# Editing a minibinder against a Spiroplasma tRNA deaminase

The starting design is a 70-residue, three-helix minibinder set against the tRNA(adenine(34)) deaminase of Spiroplasma. All structures and outcomes here are computed, and none has been checked by experiment.

Target sequence: MNNKEEIFQKLYSLVRNAAKKDSVPIAAIVSNKKGEIIGIGQNKTNKNIVTSHAEIYAINQACKKIKASKLQDCTIWITVEPCMMCLGAIINAGIKKINYYLENEKFGFVKSNHTFDLSKMTIHKINDNKEKNDLKNIMQGFFLKLR

Starting binder: QSPGEVARALRQARRDMRRIVRRLARRGESRSTIRFALSFELETFLQEVDASPAKLAAVTREMRAFIERQ

Backbone model:
Amino acid sequence: MNNKEEIFQKLYSLVRNAAKKDSVPIAAIVSNKKGEIIGIGQNKTNKNIVTSHAEIYAINQACKKIKASKLQDCTIWITVEPCMMCLGAIINAGIKKINYYLENEKFGFVKSNHTFDLSKMTIHKINDNKEKNDLKNIMQGFFLKLR
Amino acid sequence: QSPGEVARALRQARRDMRRIVRRLARRGESRSTIRFALSFELETFLQEVDASPAKLAAVTREMRAFIERQ
Repeated sequence: MNNKEEIFQKLYSLVRNAAKKDSVPIAAIVSNKKGEIIGIGQNKTNKNIVTSHAEIYAINQACKKIKASKLQDCTIWITVEPCMMCLGAIINAGIKKINYYLENEKFGFVKSNHTFDLSKMTIHKINDNKEKNDLKNIMQGFFLKLR
Repeated sequence: QSPGEVARALRQARRDMRRIVRRLARRGESRSTIRFALSFELETFLQEVDASPAKLAAVTREMRAFIERQ
């Protein structure tokens, strides 16, 4: 299994776990220059914390693991296009590489960002149909139960 | 779909979205996560409803306005 496949399989397990715990199934991973996973996060419900997003958990865990507050040369992998809050955290962490799977068309950074210059970042919307469908299926099943 | 069927589908979608907002808020989901959830549901609804382009545009505009107020 190549590095991207290993990362996706971990993201998939994280979103399944988030859904099992009745949280919107969003997950994030930070990998280092060697492709090793150094931070993981999943969406969690927490009435007292407005910043309880998968990306924030993954960034904070990575910083703790390497004992530094800067993640240059790292890549963040996110199941859903990050919002402006999480884009700010990614930039503040020094991360230059963003990979995401599902669009957040209205509230994601792609349409919402009018301030940050992203020209020196590498940003990819991953276009693997099987992987996107796997994530969409979990999301659709989760929201169907809330209807 | 007949106009009556589209109208009923739209009323159901509004009820579903209000229920989703209430349930996610009670669980402690952030405002941005709730807004994402509603946007995801709107796109799913728009793929399922069979209506004219003009009707779809009007419905989309109304539902996005609701989402922005959340």

The binder's first helix lies along the target's final residues, L146 and R147, and the following loop hydrogen-bonds to target V24, N43, N46 and H53. Helix 2 sets F36 and F40 against a largely hydrophobic surface around target M139, while helix 3 reaches target E105, K106 and F107.

Each variant is made from the best design so far, called the parent, and compared with it.

## R27H, E43R and T60D

Problem: Binder R27, ending helix 1, touches target D22 and T45. E43 in helix 2 sits near the like-charged target E105, and T60 in helix 3 has no lasting contact. What happens when all three change?

Solution: The variant is more likely to bind, by the model, and becomes the parent. H27 keeps target T45 but lets go of D22. R43 forms salt bridges with target E103 and E105, and D60 with target K106. Better charge matching is a plausible reason, though no edit is tested alone.

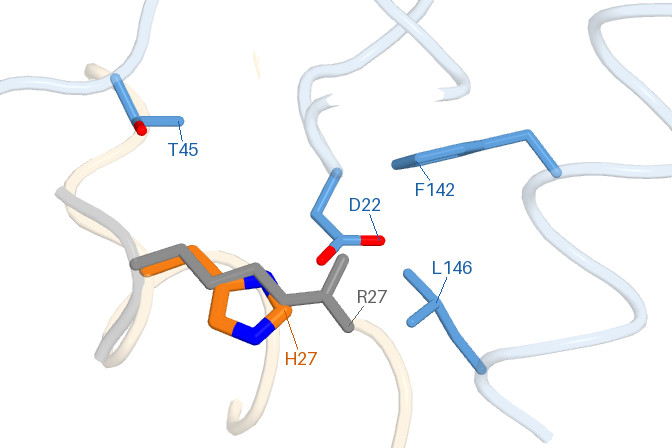
R27H near target D22, T45, F142 and L146, with the old side chain gray, the new one orange and target residues blue. Here and below, any dashes link polar atoms that lie close in one sampled model; some don't hold up in repeat predictions, and the text doesn't count them.

## E29S, F45E and R64P

Problem: Binder loop residue E29 hydrogen-bonds to target N43 and the V24 backbone. F45 in helix 2 touches target R147, and R64 in helix 3 touches target F107. How do serine, glutamate and proline fare?

Solution: Together they are predicted to be very damaging. E45 gains a salt bridge with target R147, but S29 only grazes target T45, and P64 target K106. Lost loop hydrogen bonds and a helix-straining proline could each contribute.

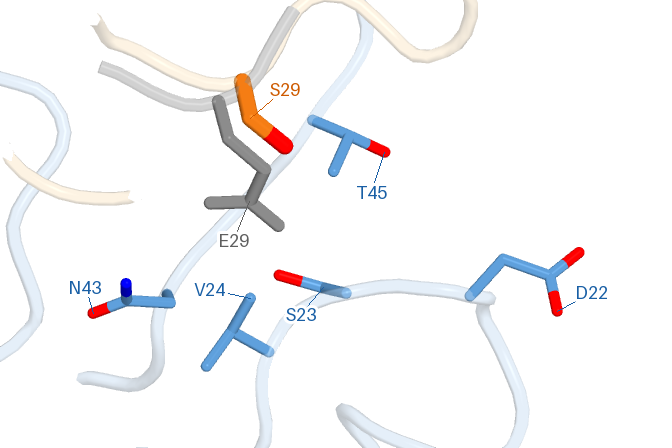
E29S beside target D22, S23, V24, N43 and T45.

## R19I, E29Y and R35W

Problem: Binder R19 in helix 1 rests on target R147, E29 bonds to target V24 and N43, and R35 in helix 2 meets target F107. Do more hydrophobic side chains suit these places?

Solution: By the model, this variant is far less likely to bind. It cannot be placed reliably on the target, so there are no contacts to explain the result.

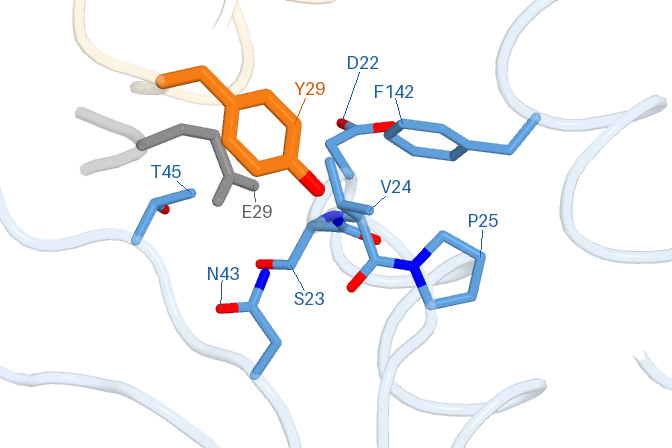
E29Y, laid onto the parent's pose, near target V24, N43 and T45.

## F40K, R43Y and R64M

Problem: Binder F40 lies against target M139, Q140 and F143, R43 pairs with target E103 and E105, and R64 touches target F107. What does replacing them do?

Solution: The predicted damage is large. K40 hydrogen-bonds to the target E103 backbone, Y43 finds no steady partner, and M64 touches target K106 and F107. Giving up both aromatic packing and salt bridges probably outweighs these new contacts.

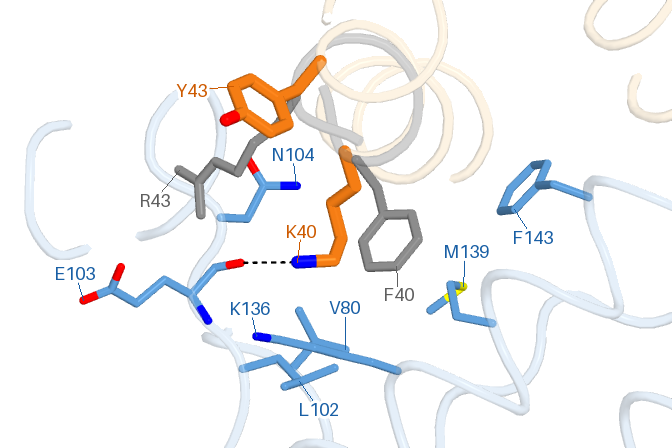
F40K and R43Y with target E103, M139 and F143.

## E41K

Problem: In helix 2, binder E41 touches target F143 and forms a salt bridge with target R147. What if its charge is reversed?

Solution: Binding becomes much less likely, by the model. K41 puts a positive charge beside target R147, and binder D16 and I20 lose contact with that arginine too. Repulsion seems to loosen the hold on the target's tail.

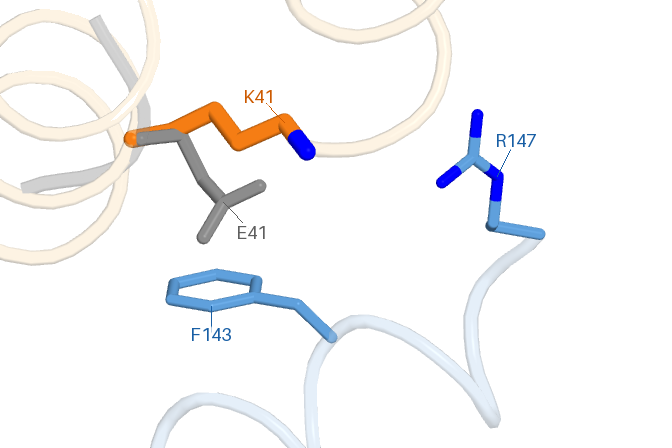
E41K beside target F143 and R147.

## M63I

Problem: Binder M63 in helix 3 makes no persistent target contact. Does isoleucine make a difference?

Solution: The edit is predicted to be strongly damaging. I63 also stays off the target, while the bridge from binder D60 to target K106 disappears and other helix 3 contacts form. The contacts give no clear explanation, though a beta-branched side chain might disturb the binder's own packing.

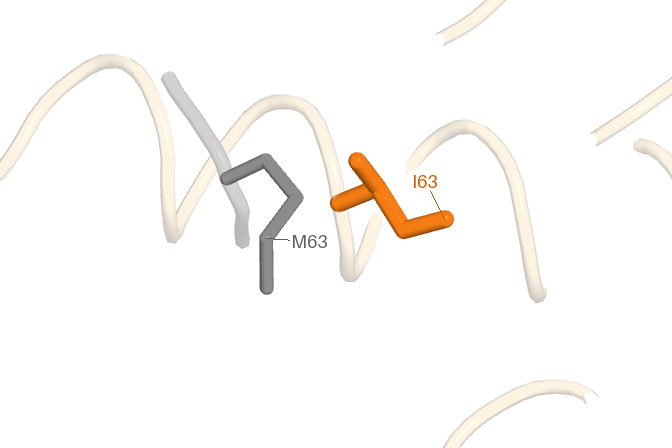
M63I, with the parent laid onto the variant's pose and no target residue close enough to draw.

## L38F

Problem: Binder L38 in helix 2 has no steady partner on the target. What does an aromatic ring do here?

Solution: It is predicted to be advantageous, and the edit is carried forward. F38 reaches target F107, and neighboring binder S39 now touches target K106. The larger ring probably spans a gap that leucine leaves open.

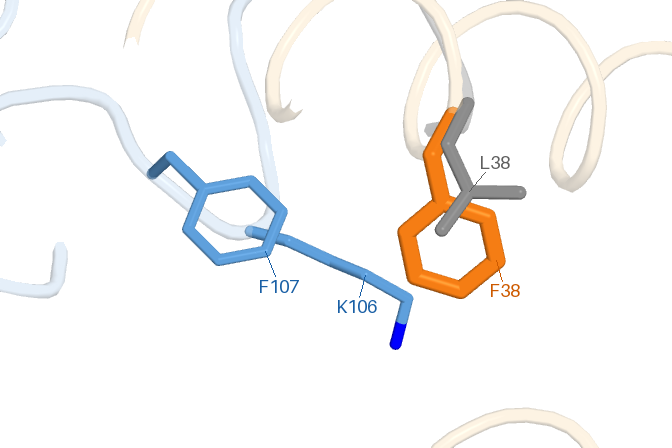
L38F with target K106 and F107.

## G28P, T33M and R35I

Problem: Binder loop residue G28 shares a backbone hydrogen bond with target N46. In helix 2, T33 touches target V24 and R35 touches target F107. How does this stretch respond to the edits?

Solution: The variant is far less likely to bind, by the model, and has no dependable pose. Proline lacks glycine's flexibility and backbone NH, which may matter, but any of the three edits could be responsible.

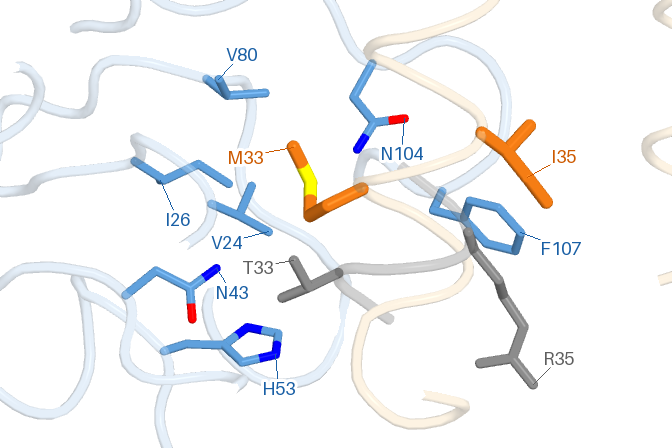
T33M and R35I near target V24, H53 and F107.

## E29M

Problem: Binder E29 lies against target V24 and T45, hydrogen-bonding to V24 and N43. Can similarly sized methionine stand in?

Solution: The swap is predicted to be highly damaging. M29 touches target S23, K44 and T45 but makes neither hydrogen bond, and binder H27 and G28 lose their backbone bonds to the target. This single edit suggests that glutamate's polar tip positions the whole loop.

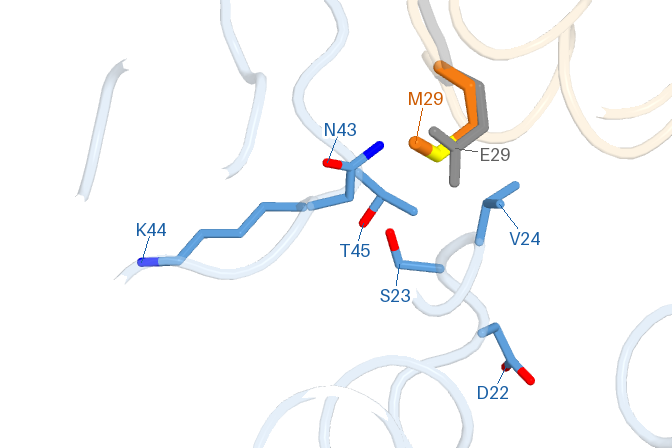
E29M among target S23, V24, N43, K44 and T45.

## Q47E

Problem: Binder Q47 in helix 2 lacks a lasting target contact. Does a negative charge change anything?

Solution: By the model, binding is more likely, and this variant becomes the parent. E47 forms a salt bridge with target K136. Since glutamine and glutamate are nearly the same shape, charge is the likely cause.

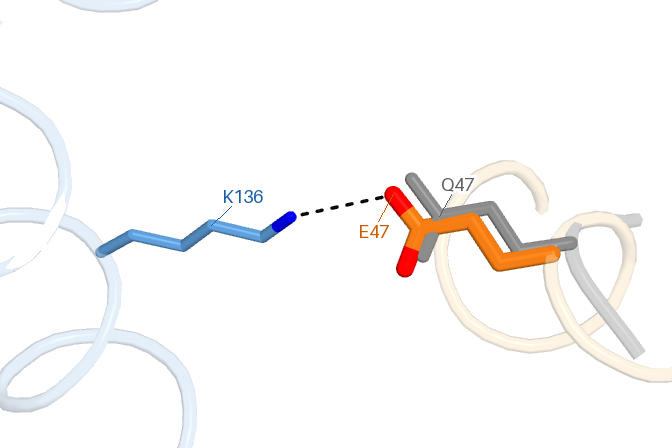
Q47E beside target K136.

## A13F

Problem: Binder A13 in helix 1 has no regular contact with the target. What follows from a much bulkier side chain?

Solution: The edit is predicted to be advantageous and is kept. F13 makes no steady contact either, although binder S39 gains a hydrogen bond to the target E105 backbone and binder L42 meets target K106. The effect may be indirect, and its mechanism is unclear.

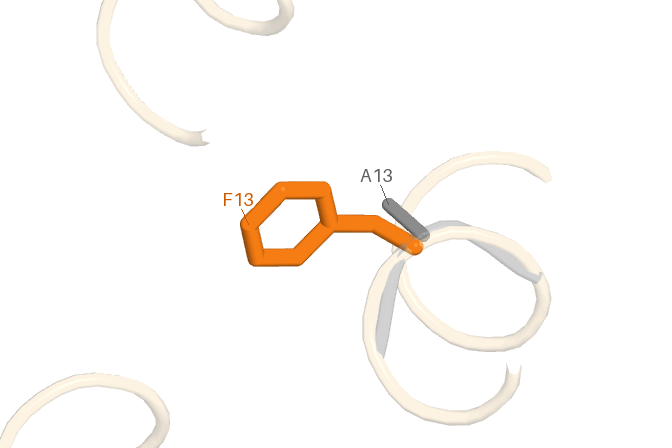
A13F, with no target residue near enough to draw.

## F40L

Problem: Binder F40 now touches target K136, M139, Q140 and F143. Is a smaller hydrophobic residue equivalent?

Solution: Leucine makes the design much less likely to bind, by the model. L40 keeps target M139 and F143 but loses K136 and Q140. This surface appears to need the ring's breadth as well as its hydrophobicity.

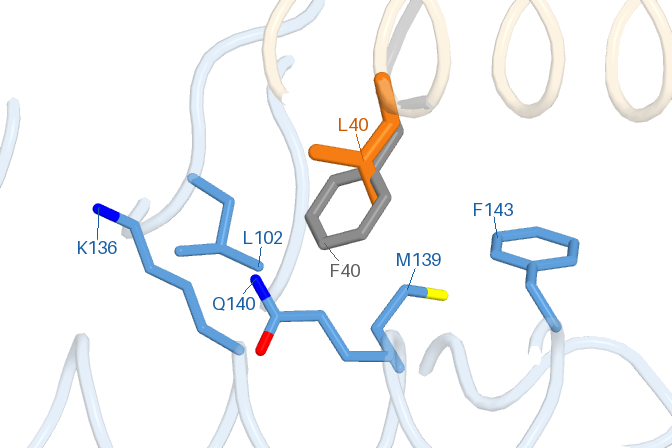
F40L against target K136, M139, Q140 and F143.

## H27R

Problem: Binder H27 hydrogen-bonds through its backbone to target T45. What does restoring the original arginine do?

Solution: It is predicted to be tolerated, with little change, so the parent keeps H27. R27 retains the backbone bond and regains target D22. This suggests that the first variant's gain came from E43R, T60D or both.

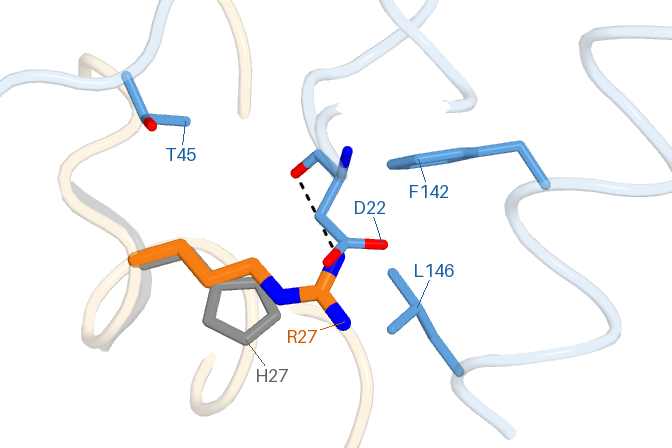
H27R near target D22, T45, F142 and L146.

## S30T

Problem: In the binder's loop, S30 hydrogen-bonds to target H53. Does an extra methyl group matter?

Solution: The variant is about as likely to bind, by the model, and the parent stays. T30 keeps the bond and adds packing against target V50 and H53. The shared hydroxyl probably makes the two residues interchangeable.

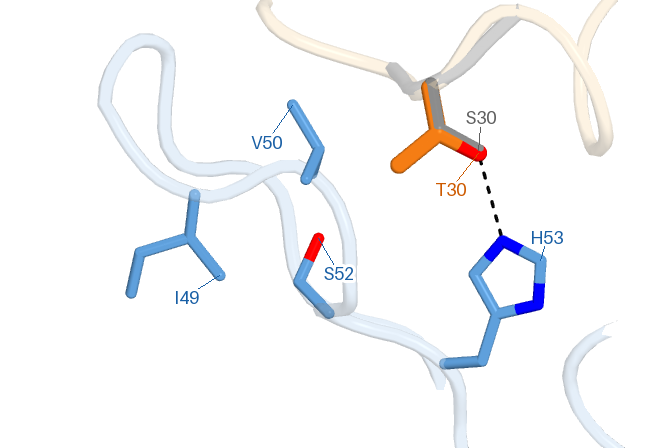
S30T with target I49, V50, S52 and H53.

## R23Y

Problem: Binder R23 in helix 1 rests on target L146 and hydrogen-bonds to its backbone. How does tyrosine compare?

Solution: The edit is predicted to be tolerated but is not carried forward. Y23 still touches target L146 and hydrogen-bonds to target D22 instead, apparently an even trade.

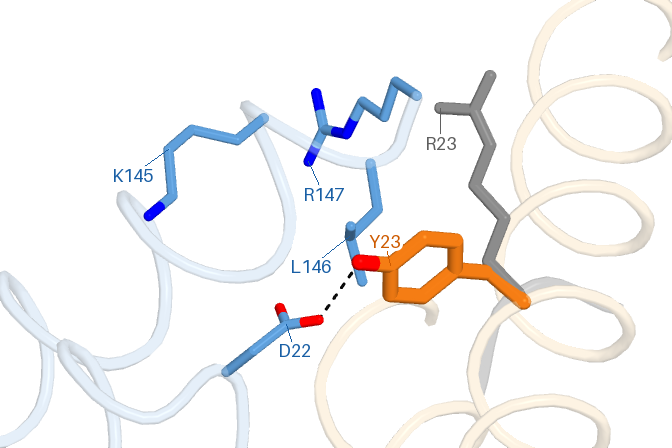
R23Y beside target D22, K145, L146 and R147.

## D16F, S30Q and F36Y

Problem: Binder D16 in helix 1 touches target R147, S30 bonds to target H53, and F36 nestles among target V24, I26, V80, N104 and M139. What happens when all three grow?

Solution: The combination is predicted to be very damaging. F16 touches target F143 and R147, Q30 leaves target H53 for I49, V50 and S52, and Y36 loses target V24. The lost histidine bond or a hydroxyl in a greasy pocket may be costly, but the effects cannot be separated.

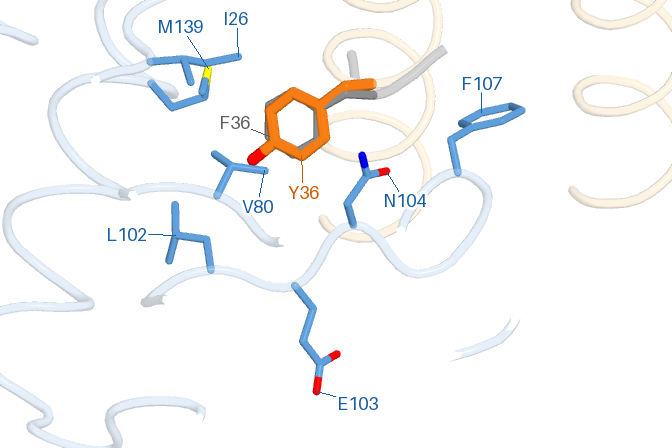
F36Y among target I26, V80, N104 and M139.

## The resulting design

The best design is the variant that added A13F, which also carries R27H, L38F, E43R, Q47E and T60D. By the model, it is far more likely to bind than the start, and its interface is predicted with confidence.

Final binder: QSPGEVARALRQFRRDMRRIVRRLARHGESRSTIRFAFSFELRTFLEEVDASPAKLAAVDREMRAFIERQ

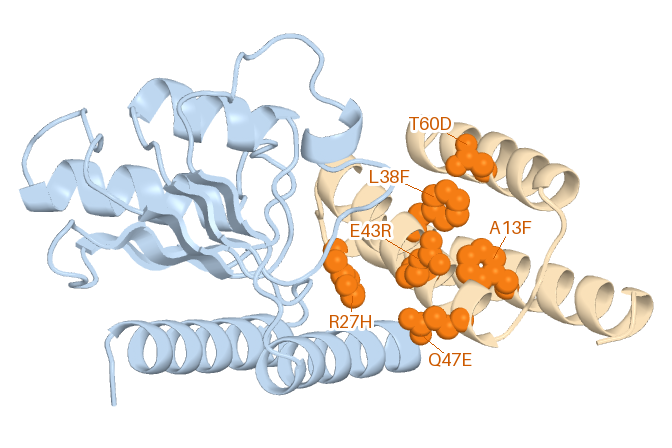
The final complex, with the target pale blue, the binder pale orange and side chains that differ from the start as orange spheres.

## What this target wants

The predictions favor aromatic packing from binder helix 2: F40 against target M139 and F143, and F38 against target F107. Binder F36 fills the pocket by target I26 and V80, though it is never edited alone. Away from the interface, binder position 13 favors phenylalanine over alanine.

Around that core, they favor complementary charges. Binder E41 pairs with target R147, and binder E47 with target K136. Binder R43 and D60, supported only as part of a combined change, face target E105 and K106. In the binder's loop, they favor glutamate at 29 and accept serine or threonine at 30, while helix 1 positions 23 and 27 allow some variation.

The predictions argue against shrinking binder F40, making position 41 positive, stripping E29 of its hydrogen bonds or putting isoleucine at 63. Prolines at 28 and 64 are also suspect, although both appear only alongside other edits.